Student: How does a binder grip a site that mixes oily side chains with charged groups and backbone in need of hydrogen bonds? The target is a DUF1488 family protein from Paraburkholderia, and the binder is an 86-residue minibinder.

Target sequence: MSSIPLIWAAVPHNSDGVVFQIQLGRGLQRFHVSRRVLEDVFELERKASDARQLEFFYVHEQRILARASAKRATASSTTVSLRPADFGVSNDSERWARPSGIAHGLV

Starting binder: SNREYIEKRLKKIRKAKNDKELKKLAKEQAKAVAEGLKEMGIELSEKEAEKKLTKAFILYLSLYKEGLINSDEQGYVFILHQLKAN

Here is the predicted structure of the unmutated complex.
């Protein structure tokens, strides 16, 4: 139960955070974690590129997916938005690391 | 450079007309990808790398066509993560 299947994640053309899809029960649910959440809750730098937002999402993937799964939609909405309030429970700071594996590249 | 190489490969992926062409592209890159992942401590055979690359390219293209991946840098980050997953 500690791992939620992430299907995909991407940064839409408006550069406002990360849209992603996970498997919940028998179906797939699309979510959106806003740029504001990445900046205010997870301390992403202002003016971060789309690639940087995606890298940052992967660094914090486990925490973001846990909150997404807990906020399951009750309506027929196709995308559930995550807000800073969804992360309002204080966590002691984890050792935040830049996504070094991605920065050091496969090729 | 690696960036220029990646951009050329992503452009070829975007021109592919079907999954067979994506698999062919994945096969062409599989050896280099397996070697690069080994340097990162990830052991994949060339055949395993081809399989993961094929799946990554198919998903990348789907997201690109939907307008969700719009830059080469994002595309690279996406594909690398797919190779490191599972």
């Amino acid at each position: 139960m500690s791992s939620i299947p992430l299907i995909w994640a991407a940064v839409p053309h408006n550069s406002d955070g990360v849209v992603f899809q996970i498997q919940l029960g028998r179906g797939l649910q699309r979510f959106h974690v806003s740029r504001r959440v990445l900046e205010d809750v997870f301390e992403l730098e202002r003016k971060a590129s789309d690639a940087r937002q995606l890298e940052f999402f992967y660094v914090h993937e486990q925490r973001i997916l846990a909150r997404a799964s807990a906020k399951r939609a009750t309506a027929s909405s196709t995308t559930v938005s995550l807000r800073p309030a969804d992360f309002g429970v204080s966590n002691d700071s984890e050792r935040w690391a830049r996504p070094s594996g991605i920065a050091h590249g496969l090729v | 450079s690696n960036r220029e190489y990646i951009e050329k490969r992503l452009k070829k992926i975007r021109k592919a007309k079907n999954d067979k062409e994506l698999k062919k592209l994945a096969k062409e890159q599989a050896k280099a990808v397996a070697e690069g992942l080994k340097e990162m401590g990830i052991e994949l055979s060339e055949k395993e790398a081809e399989k993961k690359l094929t799946k990554a390219f198919i998903l990348y293209l789907s997201l690109y066509k939907e307008g969700l991946i719009n830059s080469d840098e994002q595309g690279y980050v996406f594909i690398l993560h797919q190779l490191k997953a599972n």

Tutor: The target offers a strand and loop running from Trp8 to His13, and a helix bearing Asp50, Ala51, Leu54 and Tyr58. The binder meets them with helices 3 and 4 and the loop between. All structures and binding effects here are computed, so experiments might show something different.

Student: Take L37I/L68W/N70S. In the binder's loop, Leu68 rests on target Trp8 and Pro12, and Asn70 on His13. Leu37, in helix 2, has no steady target contact.

Tutor: Predicted affinity is much higher, and this becomes the working design. Trp68 also reaches target Val19, while Ser70 only grazes His13. Binder Ser71 and Gln74 gain hydrogen bonds to target Asp50, though Glu66 loses its salt bridge to target Arg30. The new bonds may help, but this variant cannot single out an edit.

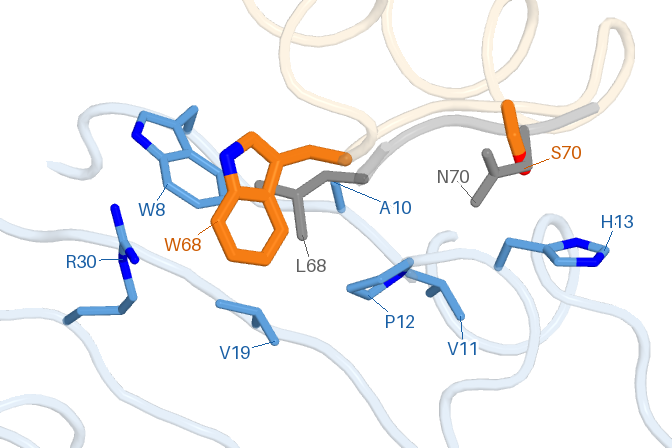
L68W/N70S near target Trp8, Pro12, His13 and Val19, with old side chains gray, new ones orange and target residues blue. Dashes in these pictures mark polar contacts in a single prediction; a bond that most other predictions lack is treated as absent in the text.

Student: What about S70L/Q74F/F78T? Ser70 grazes target His13. In helix 4, Gln74 hydrogen-bonds to target Asp50 and the Val11 backbone, and Phe78 brushes Ala9, Leu54 and Tyr58.

Tutor: Predicted affinity is much lower, with no reliable placement of the binder. Phenylalanine cannot make glutamine's side-chain hydrogen bonds, which is one possible cause.

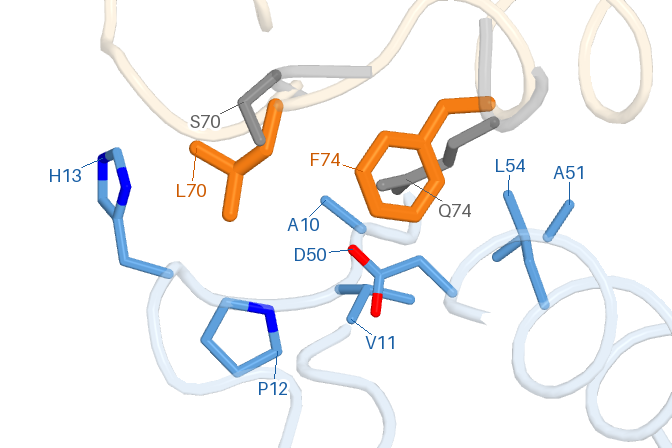
Q74F/S70L beside target Val11, His13 and Asp50.

Student: And Q74A alone? Besides its hydrogen bonds, Gln74 lies against target Val11, Asp50, Ala51 and Leu54.

Tutor: That edit is enough to make predicted affinity much lower and the binding geometry uncertain. Glutamine apparently links the target's loop and helix, a job for which alanine is too short.

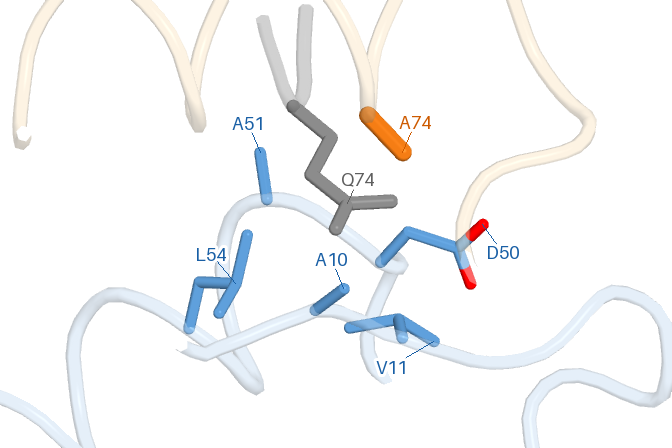
Q74A among target Val11, Asp50, Ala51 and Leu54.

Student: W68L restores the starting leucine where tryptophan covers target Trp8, Pro12 and Val19. What follows?

Tutor: Higher predicted affinity, and a new working design. Leu68 keeps those partners, and its backbone bonds to that of target Val11. Binder Gly67 pairs with the His13 backbone, Ser70 settles against His13, and the Glu66 salt bridge returns, although His81 loses a hydrogen bond to target Glu61. The smaller side chain probably lets the loop sit closer. The earlier gain therefore seems to come from L37I, N70S or both, which stay.

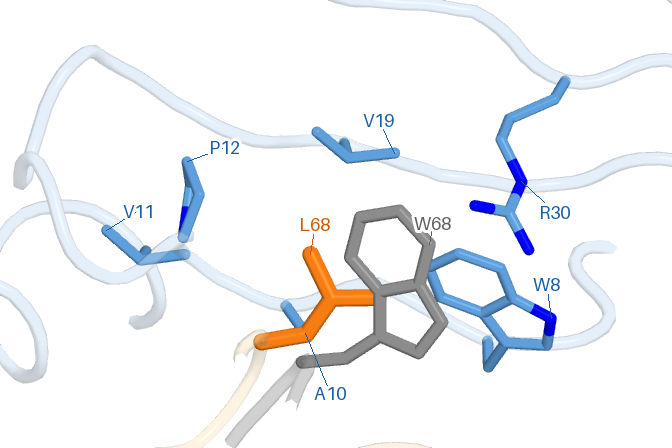
W68L against target Trp8, Pro12 and Val19.

Student: How does L63N/I69M fare? Leu63, in helix 3, leans on target Trp8, and Ile69, in the loop, on Ala10.

Tutor: It has much lower predicted affinity. Both new residues keep those neighbors, but binder Gln74 loses its bond to target Asp50 and its contact with Ala51. Polar asparagine is plausibly a poor cover for the tryptophan ring.

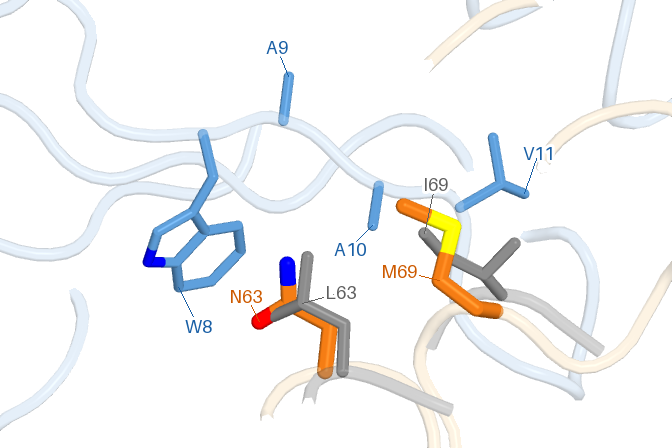
I69M/L63N near target Trp8 and Ala10.

Student: Suppose the pair is L63N/S70D, changing the residues against target Trp8 and His13?

Tutor: Again predicted affinity is much lower, this time without a dependable complex. Lost nonpolar contact and added charge could each contribute.

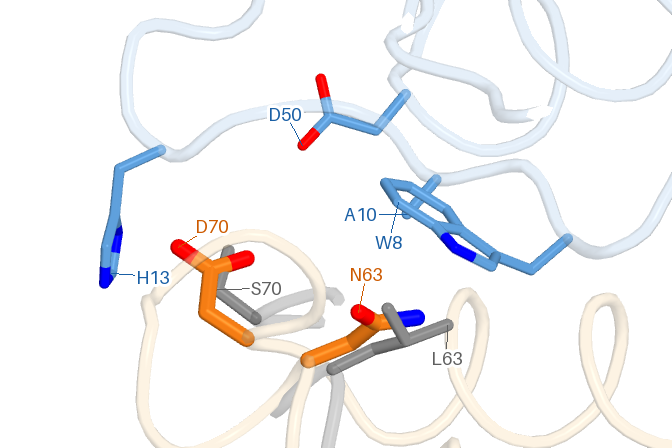
S70D/L63N with target Trp8, His13 and Asp50.

Student: I69M/Q74A alters the contact with target Ala10 and the link between Val11 and Asp50. What happens?

Tutor: Predicted affinity is lower. Met69 and Ala74 make only glancing contacts, but binder Ser70 now hydrogen-bonds to target Asp50 and the Val11 backbone. That may partly replace glutamine, explaining a milder loss than with Q74A alone.

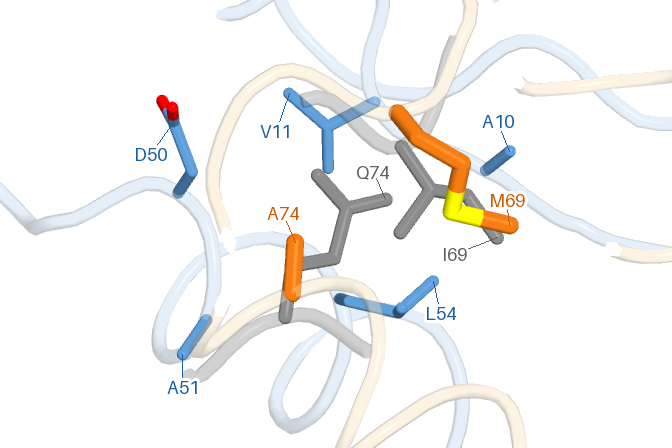
Q74A/I69M beside target Ala10, Val11 and Asp50.

Student: Consider I69K/E73G/F78N. Ile69 touches target Ala10, Glu73 in helix 4 touches Ala51, and Phe78 skims Trp8, Ala9, Leu54 and Tyr58.

Tutor: The variant comes out much lower in predicted affinity. Lys69 makes a backbone bond to target Val11, and Asn78 bonds to Tyr58 and the Ala9 backbone. However, Gly73 hardly reaches Ala51, and binder Leu68 and Ser70 leave target Val19 and His13. Perhaps the new bonds cannot repay the lost packing, and glycine may loosen the helix.

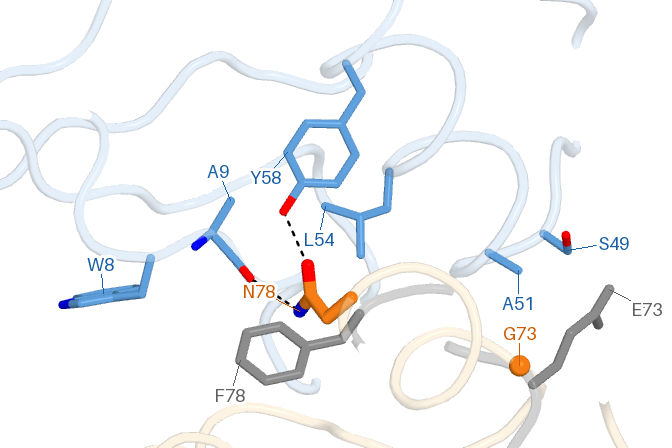
F78N/E73G near target Ala9, Ala51 and Tyr58.

Student: What does I69M do by itself, at the contact with target Ala10?

Tutor: Predicted affinity is essentially unchanged, so the working design keeps isoleucine. Met69 touches Ala10 and adds a backbone bond to target Val11, while binder Gln74 loses its Asp50 bond, possibly an even trade. This points to L63N as the main liability in L63N/I69M.

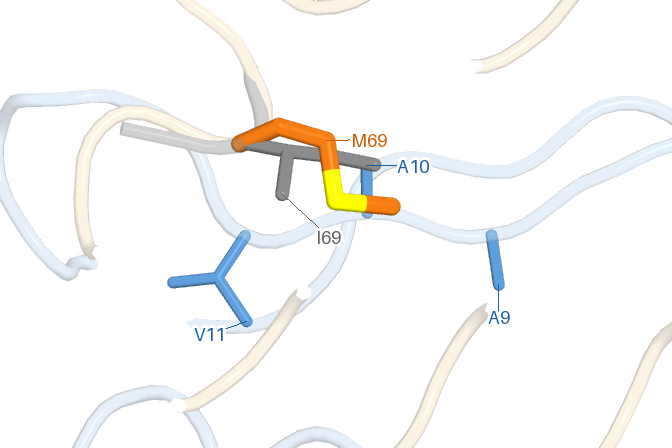
I69M alongside target Ala9, Ala10 and Val11.

Student: And E66K/L68I/E73L? Glu66, in helix 3, pairs with target Arg30, Leu68 nestles among Trp8, Pro12 and Val19, and Glu73 meets Ala51.

Tutor: Predicted affinity drops far lower, and no trustworthy arrangement emerges. Lysine could repel Arg30, and isoleucine's branching could crowd the loop, but their effects are not separated.

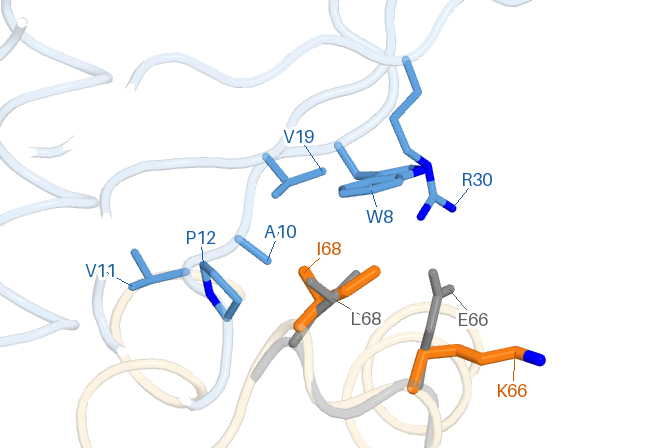
L68I/E66K overlaid on the working design's pose, near target Trp8, Val19 and Arg30.

Student: Q74A/F78H replaces the glutamine bonded to target Val11 and Asp50, and the phenylalanine near Tyr58. How does it compare?

Tutor: Its predicted affinity is much lower, and its position on the target is unresolved. This resembles Q74A alone, with no sign that histidine compensates.

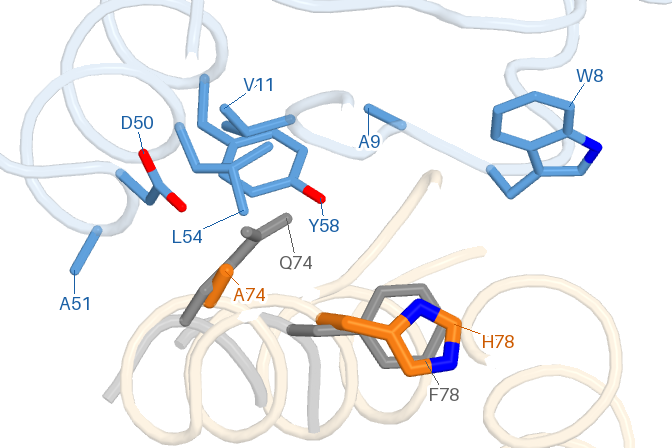
Q74A/F78H with target Trp8, Val11, Asp50 and Tyr58.

Student: What about just S70D, where serine lies against target His13?

Tutor: The result is much lower predicted affinity. Asp70 hydrogen-bonds to His13 but sits near target Asp50, which loses its bonds to binder Ser71 and Gln74. In this version of the loop, repulsion between the carboxylates probably outweighs the new bond.

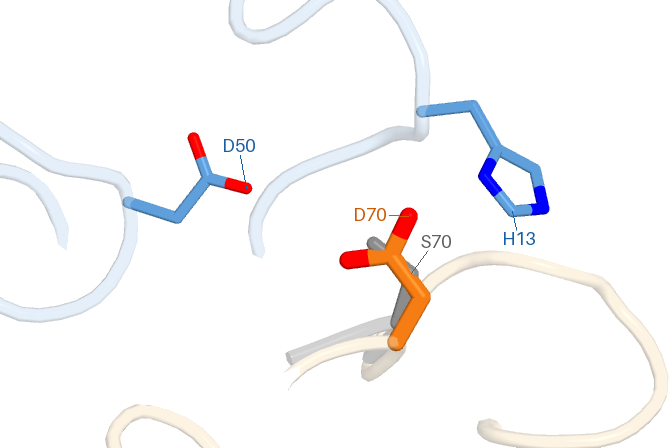
S70D with target His13 and Asp50.

Student: S70Q/Q74A/F78H changes that His13 contact, the link to target Val11 and Asp50, and the light touch on Tyr58. What is the effect?

Tutor: Predicted affinity is much lower, with contacts too uncertain to read. Removing Gln74 could account for that, so it says little about Gln70 or His78.

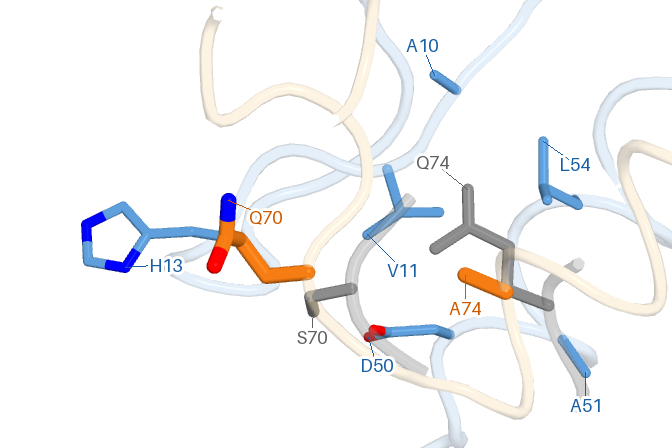
Q74A/S70Q near target Val11, His13 and Asp50.

Student: How about G67H/Q74K/H81V? Gly67 pairs with the backbone of target His13, Gln74 bonds to Val11 and Asp50, and His81, in helix 4, rests on Tyr58.

Tutor: Here too predicted affinity is far lower, without a credible pose. Lysine might seem suited to Asp50, but it lacks glutamine's amide geometry. Either of the other edits could also hurt.

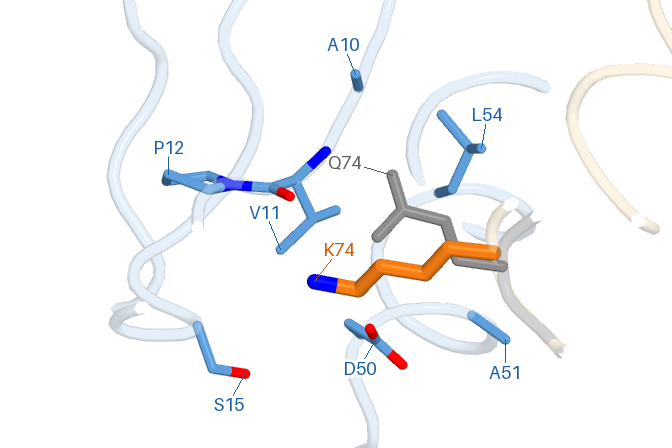
Q74K superimposed on the working design's pose, beside target Val11 and Asp50.

Student: Q74L/V77Y/H81I lies entirely in helix 4. Gln74 and His81 have those same partners, and Val77 sits against target Leu54, Glu55 and Tyr58.

Tutor: This gives much lower predicted affinity and no convincing placement. Leucine removes the amide, and tyrosine may be too large for valine's space, though neither is isolated.

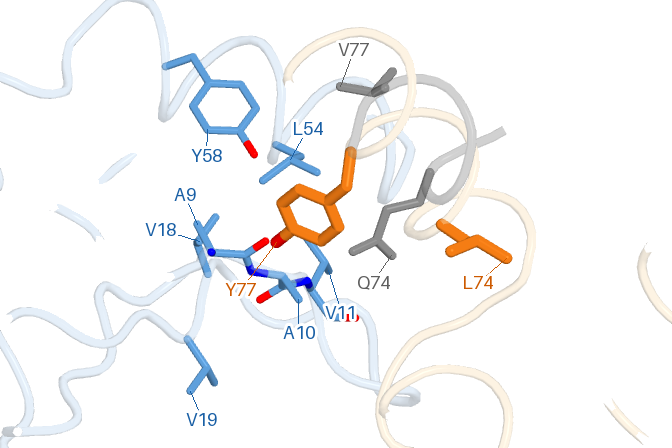
Q74L/V77Y laid onto the working design's pose, near target Val11, Leu54 and Tyr58.

Student: What does L59M do? Leu59, in helix 3, contacts target Trp8.

Tutor: Predicted affinity is lower. Met59 still lies against Trp8, so the contacts do not explain the loss.

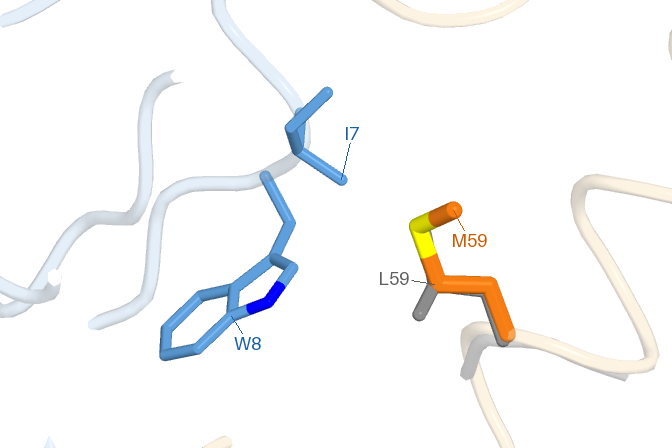
L59M next to target Ile7 and Trp8.

Student: And I69G/S70D, where isoleucine meets target Ala10 and serine meets His13?

Tutor: Predicted affinity is higher, making this the working design. Gly69 forms a backbone bond with target Val11, and Asp70 bonds to His13 without the close approach to Asp50. Binder Gln82 gains a bond to the backbone of target Ile7, while Gln74 loses its Asp50 bond but keeps the one to Val11. Since S70D alone is harmful, glycine's flexibility probably lets the loop place the aspartate more favorably.

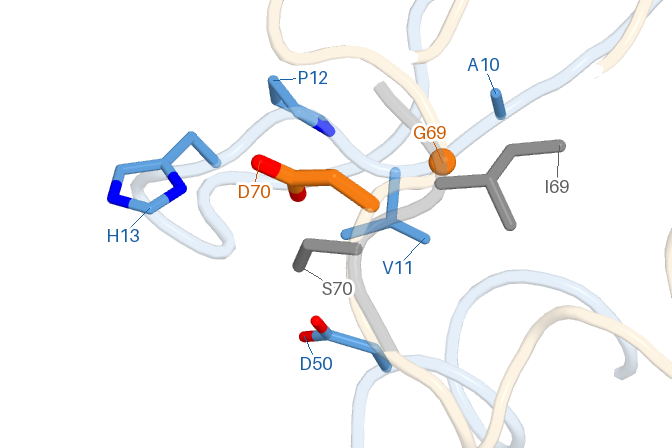
S70D/I69G beside target Ala10, Val11, His13 and Asp50.

Student: Which design comes out best overall?

Tutor: This one, carrying L37I/I69G/N70D relative to the start. Its predicted affinity is much higher than the starting binder's, and its interface is modelled with confidence.

Final binder: SNREYIEKRLKKIRKAKNDKELKKLAKEQAKAVAEGIKEMGIELSEKEAEKKLTKAFILYLSLYKEGLGDSDEQGYVFILHQLKAN

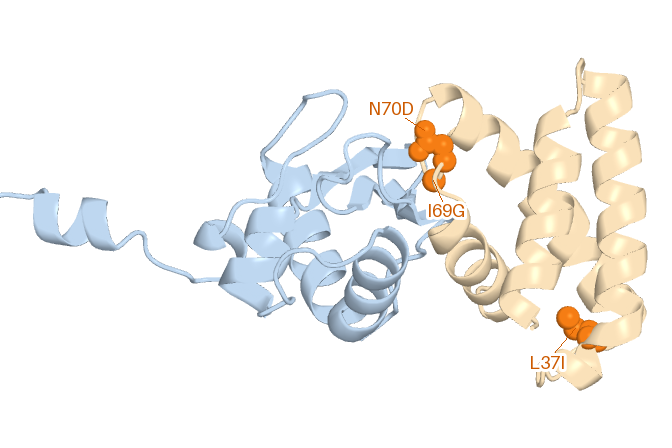
The whole final complex, with the target pale blue, the binder pale orange and side chains that differ from the start as orange spheres.

Student: So what does this target want from a binder?

Tutor: The predictions favor leucines at binder positions 59, 63 and 68 around target Trp8, and a loop whose backbone pairs with target Val11 and His13, here through Gly69 and Gly67. They favor glutamine at 74, whose bond to the Val11 backbone persists even where its Asp50 bond proves dispensable. Aspartate at 70 is favored with glycine at 69, but not with isoleucine.

Binder Glu66 pairs with target Arg30, and Ser71, Glu73, Val77 and His81 line the target helix, though their individual worth is untested. The predictions argue against replacing Gln74, putting polar asparagine at 63, exchanging leucine for methionine at 59 or tryptophan at 68, and holding a negative charge at 70 close to target Asp50.